The target was mycothiol acetyltransferase from Actinomycetes.

Target sequence: MATATVRPATDDDVDAIMGIQDRTWRTAYAGLLPEEAFASLTSDAARSHWTDAVHAGDGFHLLVALEGDEIVGFAAAARYAGAGDLSIAEVSALLVEPRWGRRGHGGRLLATAATALRAAGEQTGRVWVPEADAASRGFYARAGWEPDGAVRTLDTGTGTIREIRMAGTLDLRLVE

Starting binder sequence: MKIKDIENAFILKIEFEDEDGEYDVYVAYSKEKILIAKDDPDGPTLDEDNPEGKRLLFLYSFALGNIFF

Structure prediction before any mutation:
């Protein structure tokens, strides 16, 4: 029987992480990104990035979600705000294979990341979500996070994507 | 190395409006490296040897990473 788990990523997971990101981005951002952007997801630079992320050390967290022995999602999070301020962490990636969506993998990824970040001393989590992405906004809202007023615009050269920042406590009260 | 010196790179501009004001981050994707510059794309890039650079690269190299289906 398959068991749903989350664990820290290893070097052997890098290809799976890159594949999940490539398939997810091609699904979500078709028509919004040039082919060069999609090609960058499977480049040597991308491989070096995820390999560095696996080995980034204290304050950096790269997690994979598994269904049995199959990697079906990942999350990346790190402390963002530095000197003399709030203990803030940012979730920079949280992706689940589209066909494995709505099976709790996203929630397990976020809960595990939040636990690791709290153990490292962080108290507040932040995430950027596309403003037009109701599903992602709903996911973080169910975790108790709310828009905090910050915005950003990603300019890809062929279009723009507006994102809002959502923020909340890393002491998650995920109901079911 | 400067972002303008990279041939055939895809460049993502991220325009922030937050509690610290308005600022930009540029991410350039080349065959071998991902580079980040703040505010001035013609200014110096940040890398993993700089603590700020390490965090920015980790956080923003693939800035579109929060998508659910």
């Amino acid at each position: 029987m398959a068991t749903a788990t989350v664990r820290p990523a290893t070097d052997d997971d890098v290809d799976a992480i890159m594949g999940i990101q490539d398939r997810t981005w091609r699904t979500a951002y078709a028509g919004l990104l040039p082919e060069e952007a999609f090609a960058s997801l499977t480049s040597d630079a991308a491989r070096s990035h995820w390999t560095d992320a696996v080995h980034a050390g204290d304050g950096f967290h790269l997690l994979v979600a598994l269904e049995g022995d199959e990697i079906v999602g990942f999350a990346a999070a790190a402390r963002y705000a530095g000197a003399g301020d709030l203990s803030i962490a940012e979730v920079s990636a949280l992706l689940v294979e589209p066909r494995w969506g709505r099976r709790g993998h996203g929630g397990r990824l976020l809960a595990t990341a939040a636990t690791a970040l709290r153990a490292a001393g962080e108290q507040t989590g932040r995430v950027w979500v596309p403003e037009a992405d109701a599903a992602s906004r709903g996911f973080y809202a169910r975790a108790g996070w709310e828009p905090d007023g910050a915005v950003r615009t990603l300019d890809t050269g062929t279009g723009t994507i507006r994102e809002i920042r959502m923020a909340g406590t890393l002491d998650l009260r995920l109901v079911e | 190395m400067k972002i303008k010196d990279i041939e055939n790179a895809f460049i993502l501009k991220i325009e922030f409006e937050d509690e610290d004001g308005e600022y930009d981050v540029y991410v350039a994707y080349s065959k071998e490296k991902i580079l980040i510059a703040k505010d001035d794309p013609d200014g110096p890039t940040l890398d993993e040897d700089n603590p700020e650079g390490k965090r920015l690269l980790f956080l923003y190299s693939f800035a579109l990473g929060n998508i659910f289906f």

All structures and binding outcomes described here were computed, and none was measured.

## Variant 1: Ile14His/Arg55Gln

Binder Ile14, in the first strand, packed against target Arg152 and Leu154. Binder Arg55, in the helix, rested on target Phe60 and hydrogen-bonded to the backbone of target Arg79. When we introduced Ile14His/Arg55Gln, what we saw was steady predicted binding, and the starting design remained the current lead.

His14 retained only target Leu154, while Gln55 preserved the arginine's contacts and added target Ala81. A long neutral side chain could apparently stand in for the charged one, although the replacements might have offset each other.

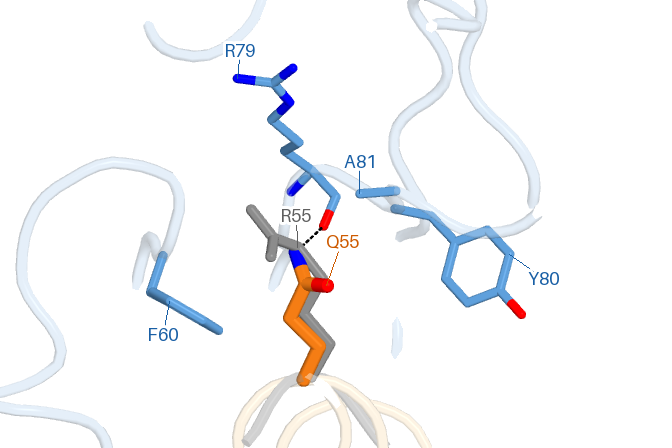
Arg55Gln beside target Phe60, Arg79, Tyr80 and Ala81, with the old side chain gray, the new one orange and target residues blue. The close-ups each come from a single predicted structure, whose polar contacts are dashed; the text goes by what most predictions agree on, which may be fewer bonds.

## Variant 2: Arg55Lys

This replacement kept the positive charge on the binder side chain that touched target Phe60 and Arg79. It seemed that Arg55Lys left predicted affinity where it was, so it was not carried forward.

Lys55 gave up those contacts and leaned on target Tyr80. In the tail, binder Ile67 traded target Ala28 and Tyr29 for Leu94, Ser136 and Phe139. Arginine's particular interactions were probably dispensable at position 55.

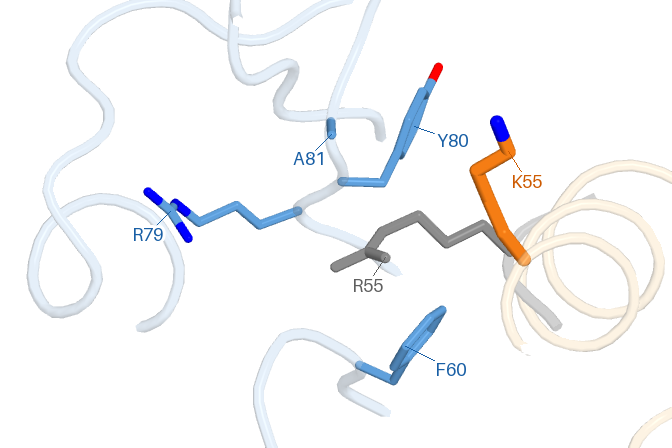
Arg55Lys with target Phe60, Arg79, Tyr80 and Ala81.

## Variant 3: Phe68Met

Binder Phe68, near the end of the tail, packed against target Leu94, Ser136 and Phe139, and its backbone hydrogen-bonded to that serine. The Phe68Met variant was predicted to keep the affinity of the current lead and was set aside.

Met68 reproduced all of these interactions. The pocket appeared to accept a flexible hydrophobic chain as readily as a ring.

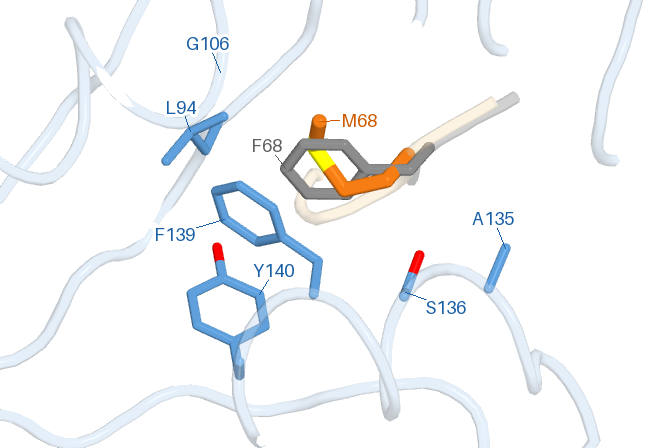
Phe68Met among target Leu94, Gly106, Ser136 and Phe139.

## Variant 4: Tyr29Trp

Binder Tyr29, in the second strand, lay against target Ser40. As far as modelled binding went, Tyr29Trp was neutral, and the current lead stood.

Trp29 touched the same serine. Binder Ile34 and Ser61 gained interactions with target His49, while binder Phe62 lost target Ala46. The larger ring seemed to fit without finding any further surface to cover.

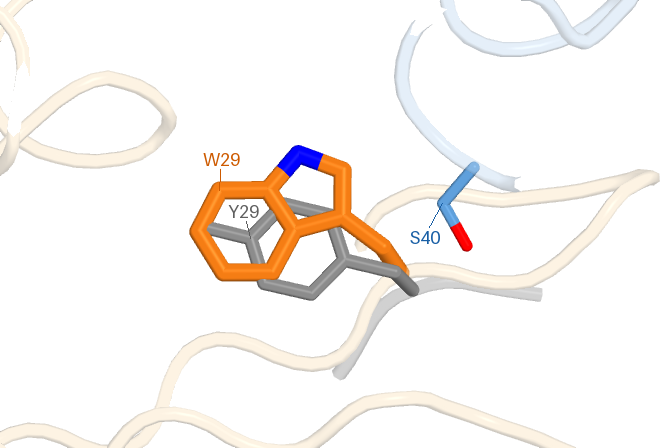
Tyr29Trp next to target Ser40.

## Variant 5: Tyr29Phe/Lys33Val

Here binder Tyr29, on target Ser40, lost its hydroxyl, and binder Lys33, a loop residue that only grazed target Ala45, became small and hydrophobic. Taken together, Tyr29Phe/Lys33Val tended to improve predicted binding, and this variant became the current lead.

Phe29 and Val33 made only faint contact with target Ser40 and Ala45, respectively. The gains came elsewhere: binder Lys31 reached target Ser43, binder Ile34 packed against target His49, and binder Glu48 hydrogen-bonded to that histidine. The pair may have helped the binder settle against this part of the target, but neither replacement could be credited alone.

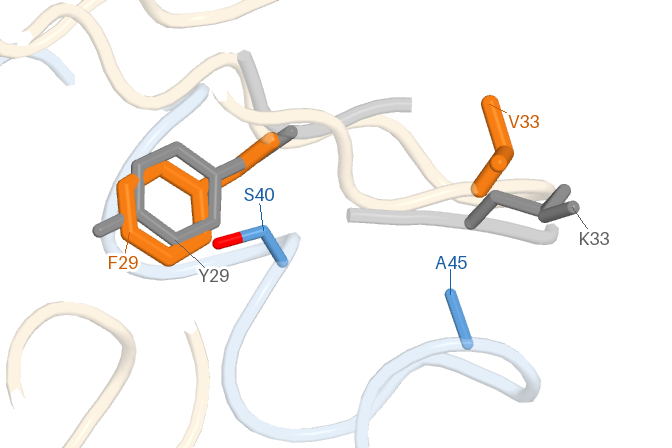
Tyr29Phe/Lys33Val with target Ser40 and Ala45.

## Variant 6: Phe29Leu/Leu64Glu

Binder Phe29 just brushed target Ser40, and binder Leu64, in the tail, packed against target Trp25. On introducing Phe29Leu/Leu64Glu, we saw looser predicted binding and kept neither replacement.

Leu29 made contact with target Ser40, while Glu64 left the tryptophan for target Ser92. The hydrogen bond between binder Glu48 and target His49 also disappeared. Placing a carboxylate where leucine had met an aromatic ring was a plausible cost, though losing the ring at binder position 29 could have contributed.

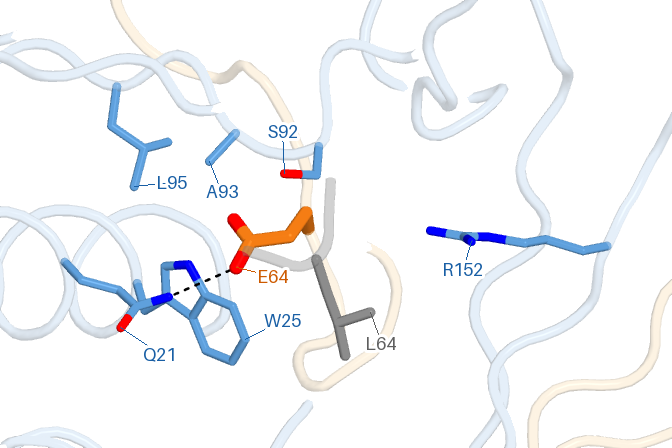
Leu64Glu near target Gln21, Trp25, Ser92 and Arg152.

## Variant 7: Phe68Tyr

In the current lead, binder Phe68 touched target Leu94, Gly106, Ser136 and Phe139. Phe68Tyr appeared to leave computed affinity unchanged and was not adopted.

Tyr68 kept the backbone hydrogen bond to target Ser136 and the packing on Ser136 and Phe139, but lost Leu94 and Gly106. Together with the methionine result, this suggested that various bulky side chains could serve here.

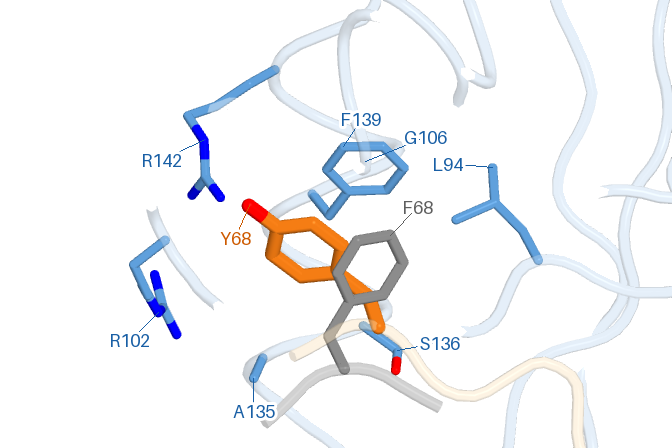
Phe68Tyr among target Leu94, Gly106, Ser136 and Phe139.

## Variant 8: Ile34Pro

Binder Ile34, in the third strand, packed against target Ala45 and His49. The Ile34Pro variant was predicted to lose a great deal of affinity and was dropped.

Pro34 touched only the histidine. Binder Lys31 lost its backbone hydrogen bond to target Ala45, and binder Glu48 lost its bond to target His49. Proline lacks a backbone amide hydrogen and restricts the chain's angles, so it probably distorted the strand and the preceding loop.

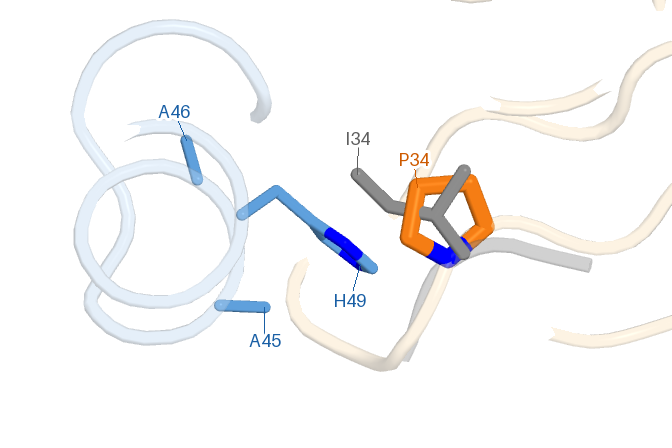
Ile34Pro with target Ala45, Ala46 and His49.

## Variant 9: Gly65Asp

Binder Gly65, in the tail, had no side chain and only skimmed target Ala93 and Leu95. For predicted binding, Gly65Asp was beneficial. It was carried forward with Phe29 and Val33 as the current lead.

Asp65 hydrogen-bonded to target Gln21 and Trp25 and packed against them, along with Phe74 and Leu95. The backbones of binder Asp65 and Ile67 both bonded to that of target Leu94. The short carboxylate likely filled vacant space while satisfying the glutamine amide and the tryptophan NH, helping to anchor the tail.

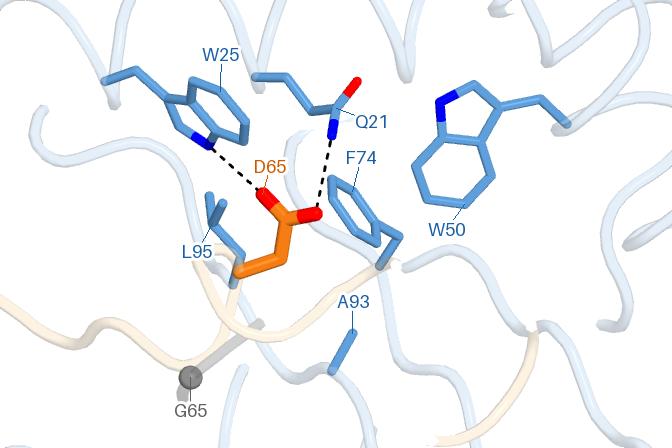
Gly65Asp with target Gln21, Trp25, Phe74 and Leu95, the old binder laid onto the new pose.

## Variant 10: Leu59Phe

Binder Leu59, in the helix, rested on target Tyr80 and Glu90. We next considered Leu59Phe, which tended to worsen modelled binding and was not retained.

Phe59 kept both neighbours and added target Ala78 and Arg79, while binder Glu48 lost its packing on target Asp52. These contacts did not explain the decline, though the rigid ring may have fitted less comfortably than leucine.

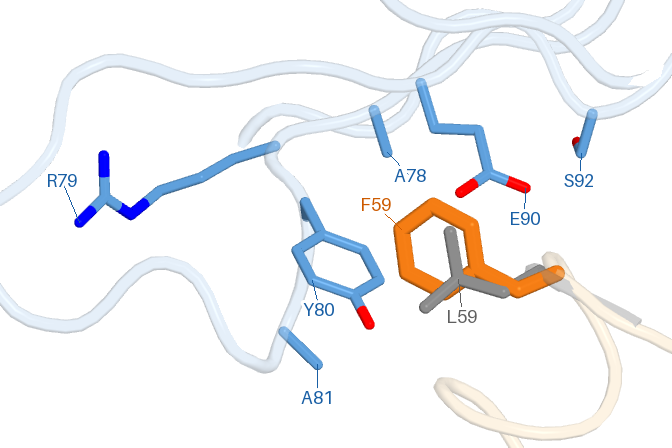
Leu59Phe with target Ala78, Arg79, Tyr80 and Glu90.

## Variant 11: Ile67Phe

Binder Ile67 packed against target Ala28 and Tyr29, and its backbone hydrogen-bonded to that of target Leu94. With Ile67Phe introduced, the prediction was for looser binding, so isoleucine stayed.

Phe67 lay against target Thr24 and Ala28, having lost both target Tyr29 and the backbone bond. Binder Glu48 also lost interactions with target His49 and Asp52. The ring was perhaps too large to let the tail keep its register.

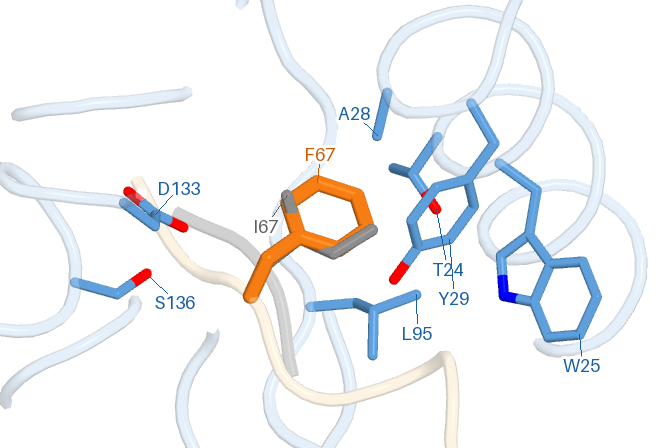
Ile67Phe near target Thr24, Trp25, Ala28 and Tyr29.

## Variant 12: Asp65Leu

Binder Asp65 was hydrogen-bonded to target Gln21, Trp25 and the Leu94 backbone. It seemed that Asp65Leu left predicted affinity much lower, and the current lead was unchanged.

Leu65 made none of those bonds and sat against target Ala28 and Tyr29 instead. Binder Ile34 and Glu48 also lost interactions with target His49. Leucine resembles aspartate in shape, so polarity probably mattered more than filling space: the site tolerated glycine, but apparently not a group that would cover its hydrogen-bond donors without satisfying them.

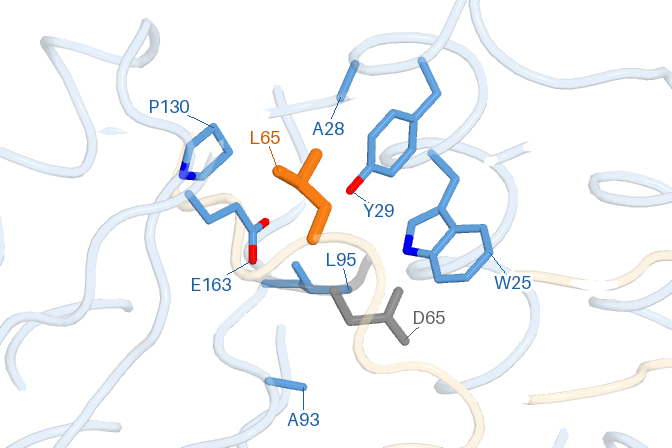
Asp65Leu near target Trp25, Ala28, Tyr29 and Leu95.

## Variant 13: Phe29Ser/Phe69Leu

Binder Phe29 lightly touched target Ser40, while the terminal binder Phe69 packed against target Thr24, Ala28 and Pro98. The Phe29Ser/Phe69Leu variant was expected to lose much of its affinity and was discarded.

No reliable bound arrangement emerged, so new contacts could not be assigned. Serine might have undermined the binder's own packing, or leucine might have held the tail's end less firmly, but these remained guesses.

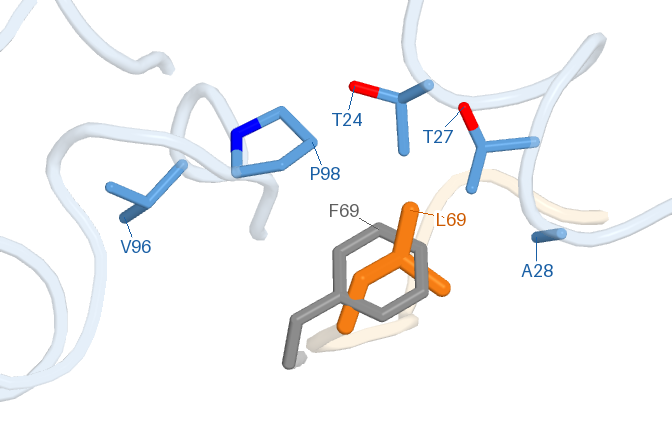
Phe69Leu with target Thr24, Thr27, Ala28 and Pro98.

## Variant 14: Ile11Phe/Ala63Asn

Binder Ile11, in the first strand, had marginal contact with target Asp155 and Thr156. Binder Ala63, just past the helix, packed against target Leu154. In terms of computed binding, Ile11Phe/Ala63Asn was strongly detrimental, and it went no further.

Phe11 stayed marginal, while Asn63 exchanged the leucine contact for hydrogen bonds to target Arg152. Binder Glu48 and Ser61 lost their bonds to target His49, and the binder Phe58 backbone lost its bond to target Ser92. The larger residue at 63 may have displaced the helix, although an effect of Phe11 on the fold could not be excluded.

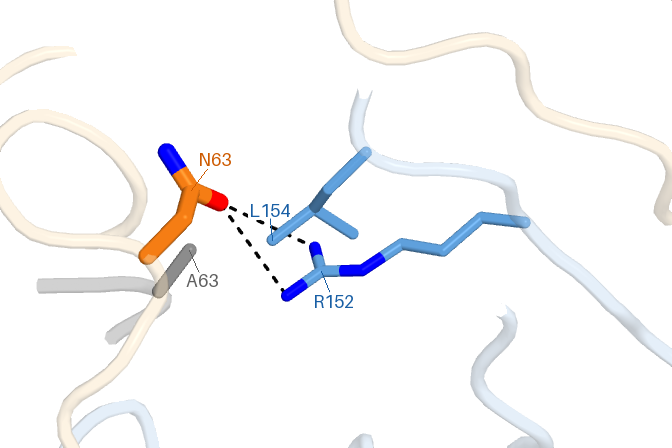
Ala63Asn with target Arg152 and Leu154.

## Variant 15: Phe58Ser/Ser61Asn

In the helix, binder Phe58 nestled among target Ala53, Ala56, Phe60 and Ala76 through Ala78, and binder Ser61 hydrogen-bonded to target His49. The Phe58Ser/Ser61Asn combination tended to worsen predicted binding sharply and was left behind.

Ser58 merely grazed target Ala81, and Asn61 touched the histidine without bonding to it. Emptying the hydrophobic pocket seemed the likelier cause, but the replacements were not tested separately.

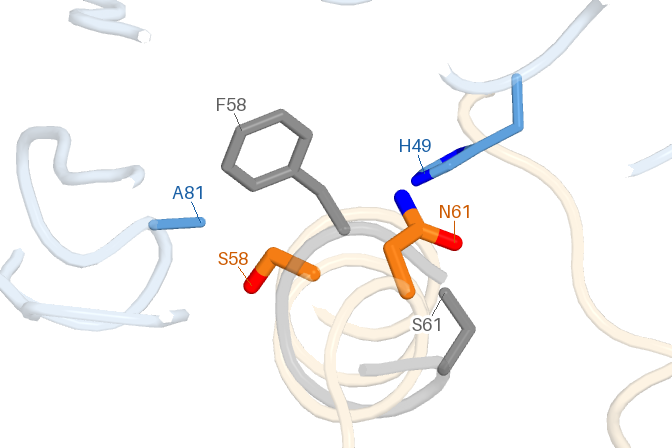
Phe58Ser/Ser61Asn with target His49 and Ala81, the old binder laid onto the new pose.

## Variant 16: Phe62Tyr/Leu64Asn

Binder Phe62, at the helix's end, packed against target His49, Trp50, Ala76 and Ala93. Binder Leu64 lay on target Trp25 and Tyr29, with a backbone hydrogen bond to the latter. When we introduced Phe62Tyr/Leu64Asn, predicted binding became far looser, and the current lead held.

Tyr62 kept target His49 and Trp50 but traded Ala76 and Ala93 for Gln21, Leu41 and Ala46, bonding to the Ala46 backbone. Asn64 made only glancing contacts. As with glutamate, a polar residue at 64 lost target Trp25, which hinted at a hydrophobic preference, though the added hydroxyl at 62 may have shared the blame.

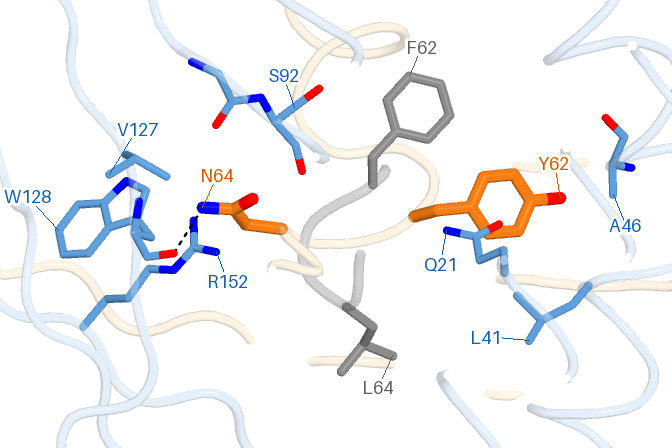
Phe62Tyr/Leu64Asn with target Gln21, Leu41, Ala46, Ser92, Trp128 and Arg152.

## Final design and target preferences

The best design was variant 9, carrying Tyr29Phe/Lys33Val/Gly65Asp. It was predicted to bind far better than the start, with a confidently modelled interface.

Final binder sequence: MKIKDIENAFILKIEFEDEDGEYDVYVAFSKEVILIAKDDPDGPTLDEDNPEGKRLLFLYSFALDNIFF

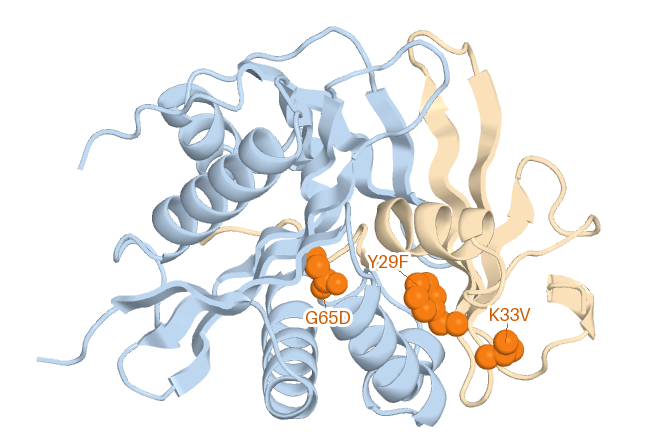
The final complex, with the target pale blue, the binder pale orange and the side chains that differ from the start as orange spheres.

The predictions favored a tail anchored by a short polar acceptor, with binder Asp65 facing target Gln21 and Trp25 and the tail's backbone paired with target Leu94. They preferred isoleucine to phenylalanine at binder position 67 and leucine to phenylalanine at 59, while 55 and 68 tolerated several long or bulky side chains. Paired replacements suggested, less firmly, keeping binder Phe58, Phe62, Leu64 and Phe69 on their largely hydrophobic patches, small residues at 61 and 63, and Phe29 together with Val33.

The favored model also surrounded target His49 with binder Ile34, Glu48 and Ser61. The binder's first strand paired through Lys13, Glu15 and Glu17 with target Asp155, Thr153 and Val151, and binder Glu19 formed salt bridges to target Arg126 and Arg165, though these binder positions were never varied.

The predictions argued most clearly against proline at binder position 34 and leucine at 65, and more tentatively against polar residues at 58 or 64. Extra contacts or hydrogen bonds did not rescue variants that disturbed the existing anchors.